# Designing a helical minibinder against a SpoIIAA-like protein

This site on a SpoIIAA-like protein from Cytophagales mixes exposed hydrophobic side chains with polar loop groups. A binder must cover the former while leaving the latter with hydrogen-bond partners. All structures here are computed, as is every verdict on whether binding gains, loses or holds steady.

Target sequence: MKKEFKRPNGKEIYVTITFEKANDLVYVDWNGFLTVDQVKAGSEELLKIIKEVKCNKVLVDNRKVSGPWQAANEWYQTDWNPRAAKEGLSDMAVIMSDNIFTQLSLQGFTKATKGAYTVAIFNSEPDARKWLKEQVAVAK

Starting binder: VDNETLEKLDRFIIKMIKKGFSFKEIERILREIAKKNPELRSYIDIFLEVLKEYFKLKKENNN

Backbone model:
């Protein structure tokens, strides 16, 4: 399953969300300058997909991201993160951006997410994928 | 405002940081841009808030 979401003016894809069934993870590929509204909207679509496929692992790709979205972090902490954890999200790996503004936003996101689910930050895709594979689902 | 314009603004600010511009110098330049381009004002305000935090943290880490 692969879903693409366009910016409000309908021109560009700002996020693509793919369920990688063979890897048992949801891959989130963010693109370009992200506003707080786009981060929120894309995260709501991500939560719908997590709920639909019942996947506990997310790989977030920030390598093509720019802009300051840190104002979304309070919303993540108080609204999105509790809902995502309730739907079963347990492990999120983030491939970091080179962009200073996006790095600051991500630092705030990590703080805002403590206690909701595990977040780990990587500077390479292979390391992020290896870490996610090593996260073992709790036996029921 | 299109994504290309916002990406150009982001890169321009980062270039000023790398060239050693102070927060006040960057603020002055960005406020002139916002005056001439009112559609960018809200984005420039967001950048300035984040820049203020960035320079504050940079000063604290140098102590």
């Amino acid at each position: 399953m692969k879903k693409e979401f366009k910016r409000p003016n309908g021109k560009e894809i700002y996020v693509t969300i793919t369920f990688e069934k063979a890897n048992d993870l949801v891959y989130v590929d963010w693109n370009g300058f992200l506003t707080v509204d786009q981060v929120k909207a894309g995260s709501e679509e991500l939560l719908k997909i997590i709920k639909e496929v019942k996947c506990n692992k997310v790989l977030v790709d920030n390598r093509k991201v720019s802009g300051p979205w840190q104002a979304a972090n309070e919303w993540y902490q108080t609204d999105w993160n509790p809902r995502a954890a309730k739907e079963g999200l347990s492990d999120m790996a983030v491939i970091m951006s080179d962009n200073i503004f996006t790095q600051l936003s991500l630092q705030g996101f990590t703080k805002a997410t403590k206690g909701a689910y595990t977040v780990a930050i990587f500077n390479s895709e292979p390391d992020a994928r290896k870490w996610l594979k090593e996260q073992v689902a709790v036996a029921k | 405002v299109d994504n290309e314009t916002l990406e150009k603004l982001d890169r321009f600010i980062i270039k000023m940081i790398k060239k050693g511009f102070s927060f006040k110098e960057i603020e002055r330049i960005l406020r002139e841009i916002a005056k001439k381009n009112p559609e960018l004002r809200s984005y420039i305000d967001i950048f300035l808030e984040v820049l203020k935090e960035y320079f504050k943290l940079k000063k604290e880490n140098n102590n």

Binder helix 1 runs past target F33, N99 and F101, while helix 3 lies over target P68, F101 and L104. Each design modifies the best design so far, and substituted positions are always the binder's.

## The surface around target F33, P68 and F101

The first design changes L to D at position 6, which touches target F33, and V to I at position 50, which touches target P68, F101 and L104. Predicted affinity decreases sharply. No reliable complex emerges, perhaps because a charge replaces a nonpolar contact.

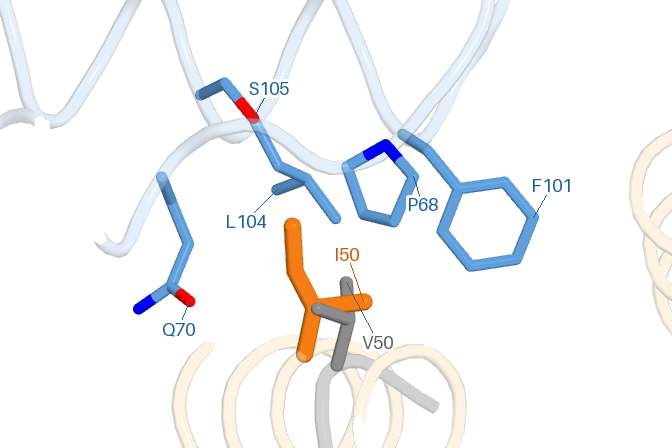
V to I at position 50 near target P68, F101 and L104, with the old side chain gray, the new one orange and target residues blue. These views use one predicted model apiece and draw its polar contacts as dashes; only those that persist from model to model count as bonds in the text.

Three substitutions come next: I to R at position 46, F to W at 47 and L to F at 51. The original residues together cover target F33, P68 and F101. The design is far inferior by the score. Its placement is uncertain, and three larger side chains may crowd this surface.

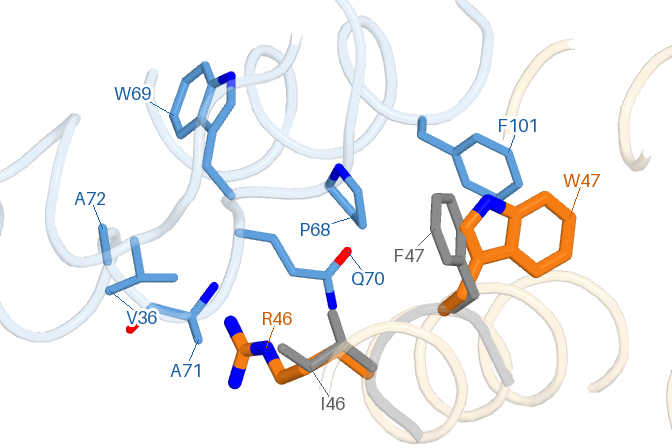
F to W at 47 and I to R at 46, overlaid on the earlier pose near target V36, P68 and F101.

E to D at position 7 shortens a residue hydrogen-bonded to the target F33 backbone, while F to Y at 47 alters the ring against target F33, P68 and F101. The pair is expected to reduce affinity. Y47 keeps those neighbors, but D7 bonds to target S66 instead and binder D10 loses target F101, either of which may matter.

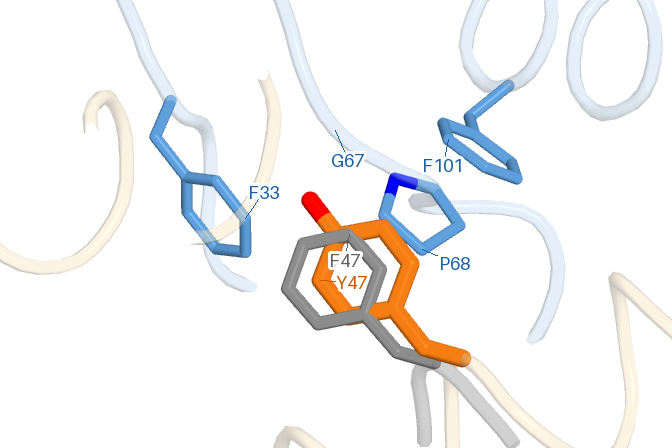
F to Y at 47 near target F33, P68 and F101.

Binder D10 touches target F33 and F101 and hydrogen-bonds to N99 and the G67 backbone. With D to S at position 10 and V to L at 50, over target P68, F101 and L104, the modelled interface deteriorates greatly. L50 adds target Q70, but S10 bonds only to the target S66 backbone, probably a poor exchange.

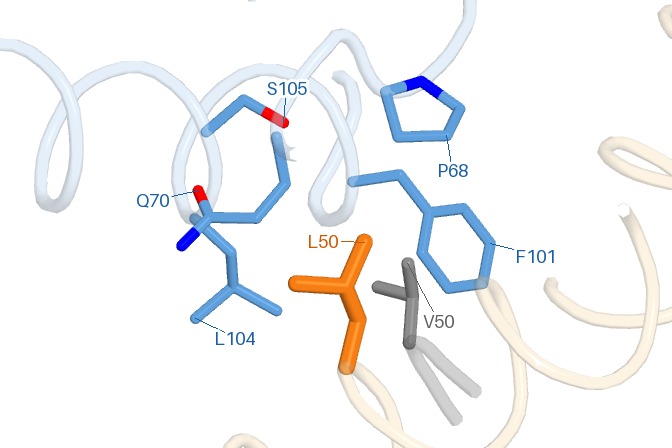
V to L at 50 near target P68, Q70 and L104.

D to L at position 10 removes the same polar group, alongside I to A at 46, on target P68, and Y to N at 54, on target I100 and L104. This is predicted to be very harmful. The binder finds no dependable orientation, plausibly because hydrogen bonds and hydrophobic cover disappear together.

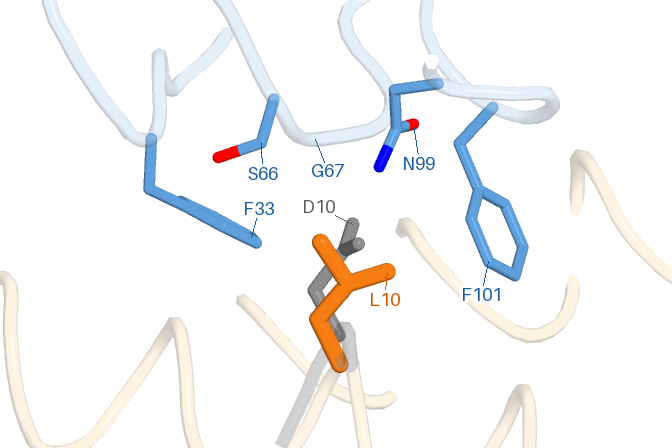
D to L at 10 near target G67, N99 and F101.

Another design changes E to Y at position 7, by the target F33 backbone, and V to Y at 50, over target P68, F101 and L104. Predicted affinity falls steeply. Y7 only grazes the target, whereas Y50 gains hydrogen bonds to target Q70 and S105. These may not repay fitting a ring into a valine's space.

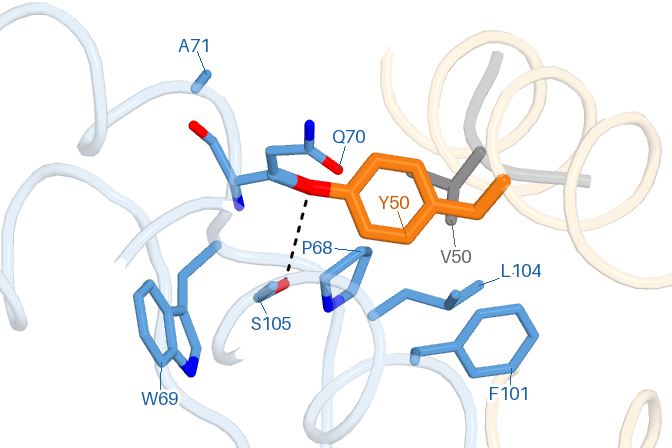
V to Y at 50 near target Q70, L104 and S105.

L to S at position 6, D to S at 10 and F to M at 47 replace residues that all touch target F33. The result is much inferior by the score. S6 bonds to target S66, S10 retains target N99, and M47 keeps target P68 and F101. None now covers F33, a likely cost.

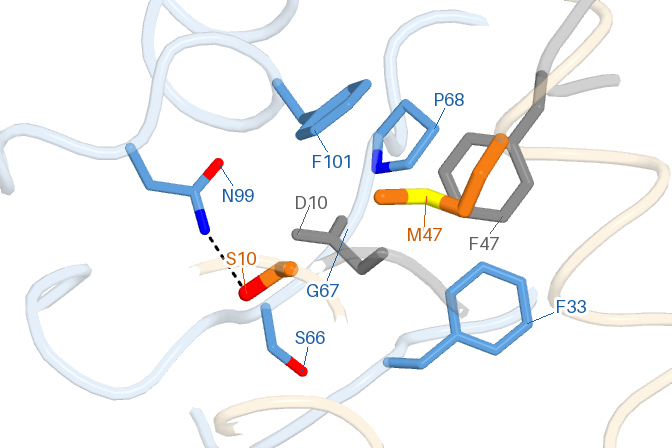
D to S at 10 and F to M at 47 near target F33, N99 and F101.

F to H at position 47, against target F33, P68 and F101, is paired with E to I at 53, which has no lasting contact. The modelled interface improves, and this becomes the best design so far. H47 keeps the same partners with a smaller, more polar ring, and I53 brushes target Q70 and L104. These contacts leave the source of the gain unclear.

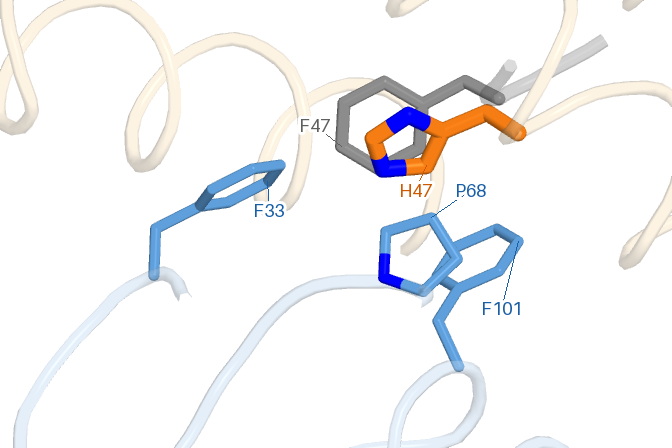
F to H at 47 near target F33, P68 and F101.

## Helix 1 and the target loops

With H47 and I53 in place, L to A at position 6 and I to M at 17 alter contacts with target F33 and F101, respectively. They are expected to reduce affinity greatly. Both contacts persist, but binder H47 loses target F33 and binder L51 loses target F101, suggesting a shifted fit.

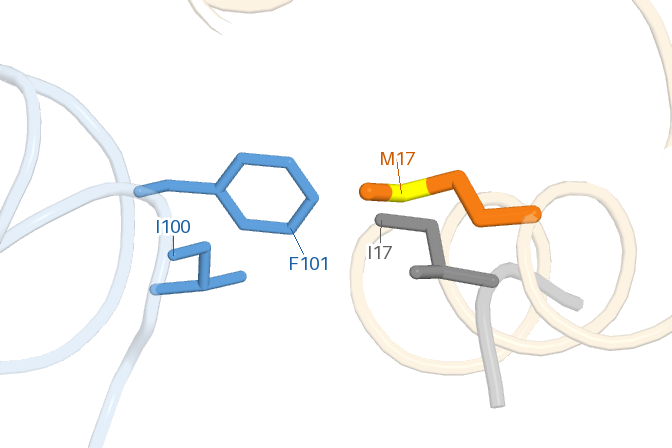
I to M at 17 near target I100 and F101.

D to E at position 10 lengthens the acid bonded to target G67 and N99, and I to L at 53 reshapes a residue skimming target Q70 and L104. Predicted affinity decreases. E10 preserves both bonds and reaches target F101, while L53 has no stable contact. The longer acid's flexibility or the lost touch could be responsible.

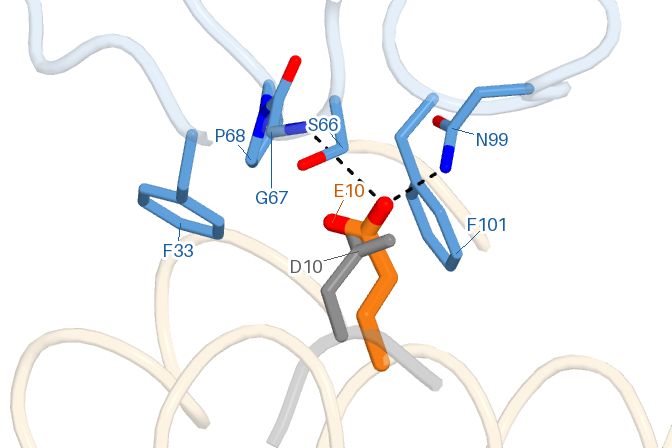
D to E at 10 near target G67, N99 and F101.

The next design combines L to P at position 6, on target F33, I to M at 46, on target P68, and L to S at 57, just reaching target L104 and Q107. The modelled interface deteriorates markedly. P6 still meets F33, M46 trades P68 for F33, and S57 disengages. Proline may also distort helix 1.

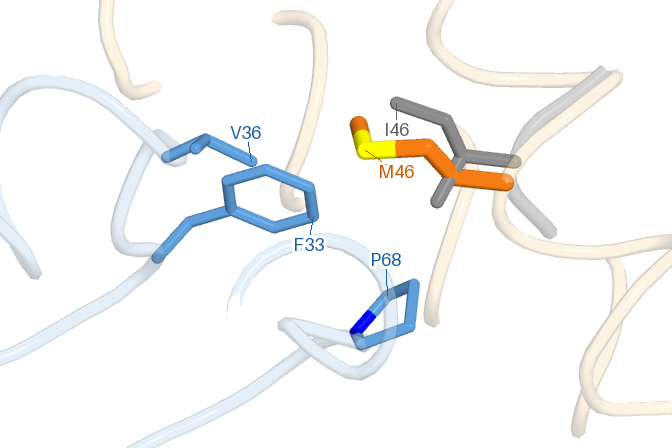
I to M at 46 near target F33, V36 and P68.

D to M at position 10 replaces the partner of target G67 and N99, together with V to L at 50, amid target P68, Q70, F101 and L104. This is predicted to be strongly harmful. L50 keeps its neighbors and M10 touches target F33, S66 and F101, but packing apparently cannot replace the hydrogen bonds.

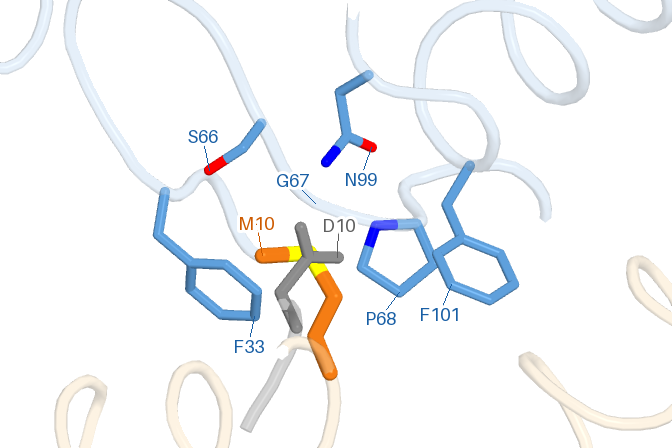
D to M at 10 near target F33, G67 and N99.

Binder N3 touches target R7 and bonds to the target F33 backbone, E7 now only skims that loop, and S42 makes no regular contact. Changing N to H at position 3, E to L at 7 and S to K at 42 increases predicted affinity, and all three are carried forward. H3 keeps the backbone bond, adds one to R7 and lies against target E12 and F33. L7 also covers F33, while K42 stays clear. Fuller burial of F33 probably contributes.

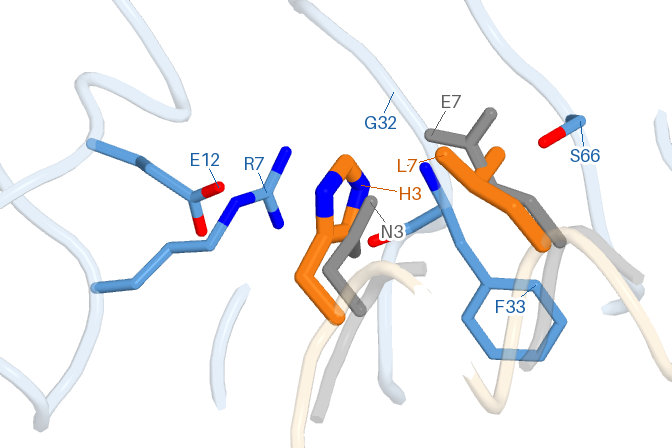
N to H at 3 and E to L at 7 near target R7, E12 and F33.

## Where both helices meet the target

Y to A at position 43 removes a ring touching target F33 and T35, and H to Y at 47 enlarges the one against target F33, P68 and F101. The design is inferior by the score. Y47 retains its partners while A43 reaches none, so lost cover is a plausible cause.

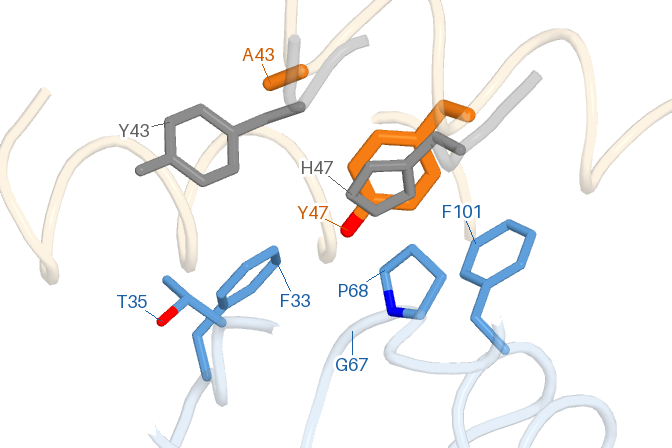
H to Y at 47 and Y to A at 43 near target F33, T35 and P68.

L to M at position 6, on target F33, accompanies I to V at 17, on target I100 and F101. The pair is predicted to be harmful. M6 extends to target T35, but the shorter V17 loses F101, which may outweigh that gain.

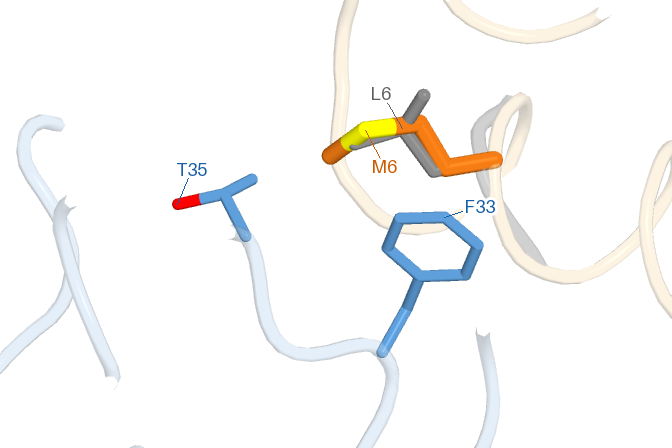
L to M at 6 near target F33 and T35.

D to N at position 10 neutralizes the partner of target N99, and I to Y at 13 enlarges a residue on target F101. Predicted affinity decreases heavily. No trustworthy arrangement results, and either the lost charge or the added bulk could explain it.

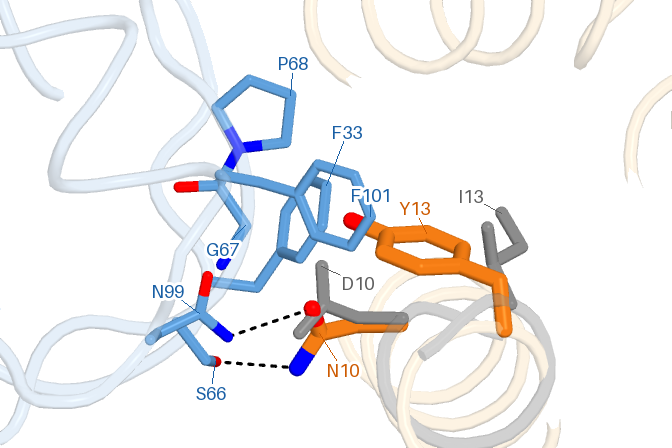
D to N at 10 and I to Y at 13 near target N99 and F101.

D to E at position 45, which has no consistent contact, comes with I to Y at 46, on target P68. Together they are expected to enhance affinity and are kept. E45 remains uninvolved, while Y46 spans target V36, P68 and A71. That broader hydrophobic contact is the likelier explanation, though it is not tested alone.

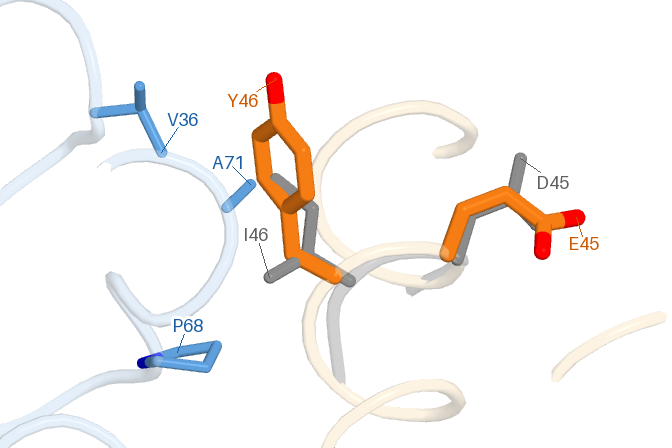
I to Y at 46 and D to E at 45 near target V36, P68 and A71.

D to P at position 10, by target F33 and N99, is combined with H to Y at 47, against target F33, P68 and F101. The modelled interface deteriorates severely. No convincing complex forms, probably because proline both removes the acid and disrupts the helix.

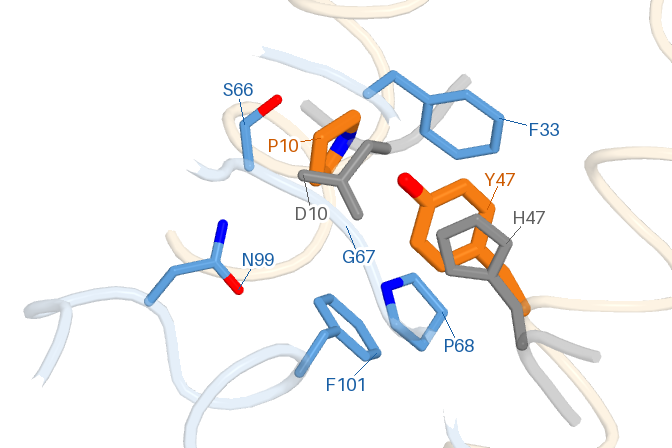
H to Y at 47 and D to P at 10 near target F33, N99 and F101.

## The whole interface

The best design overall carries H3, L7, K42, E45, Y46, H47 and I53. It is far superior to the start by the score, with a confidently modelled interface.

Final binder: VDHETLLKLDRFIIKMIKKGFSFKEIERILREIAKKNPELRKYIEYHLEVLKIYFKLKKENNN

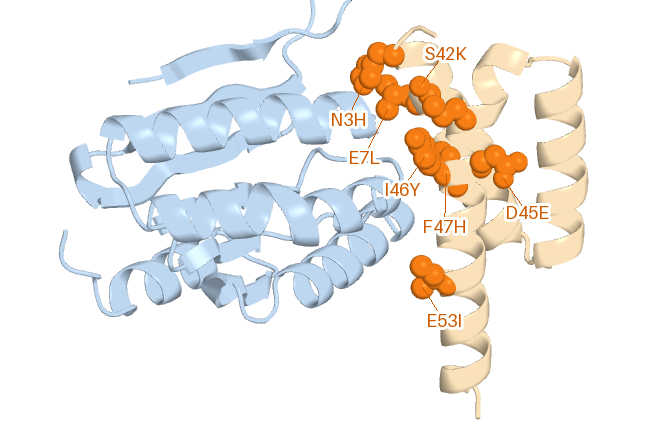
The final complex, with the target pale blue, the binder pale orange and side chains that differ from the start as orange spheres.

The predictions favor close cover of target F33 by binder H3, L6, L7 and H47, and of target F101 by aliphatic I13, I14, I17 and L51. They favor aspartate at position 10 to hydrogen-bond with target N99, and histidine at 3 to bond with target R7 and the F33 backbone. On helix 3, the preferred pattern is a compact ring at 47, a small valine at 50, tyrosines at 43 and 46 reaching target T35, V36, P68 and A71, and I53 and Y54 over target L104.

Substitutions always come in groups, so individual effects remain inferred. Still, the predictions argue against replacing binder L6 or D10, enlarging V50, placing tyrosine or tryptophan at 47, or putting proline in helix 1.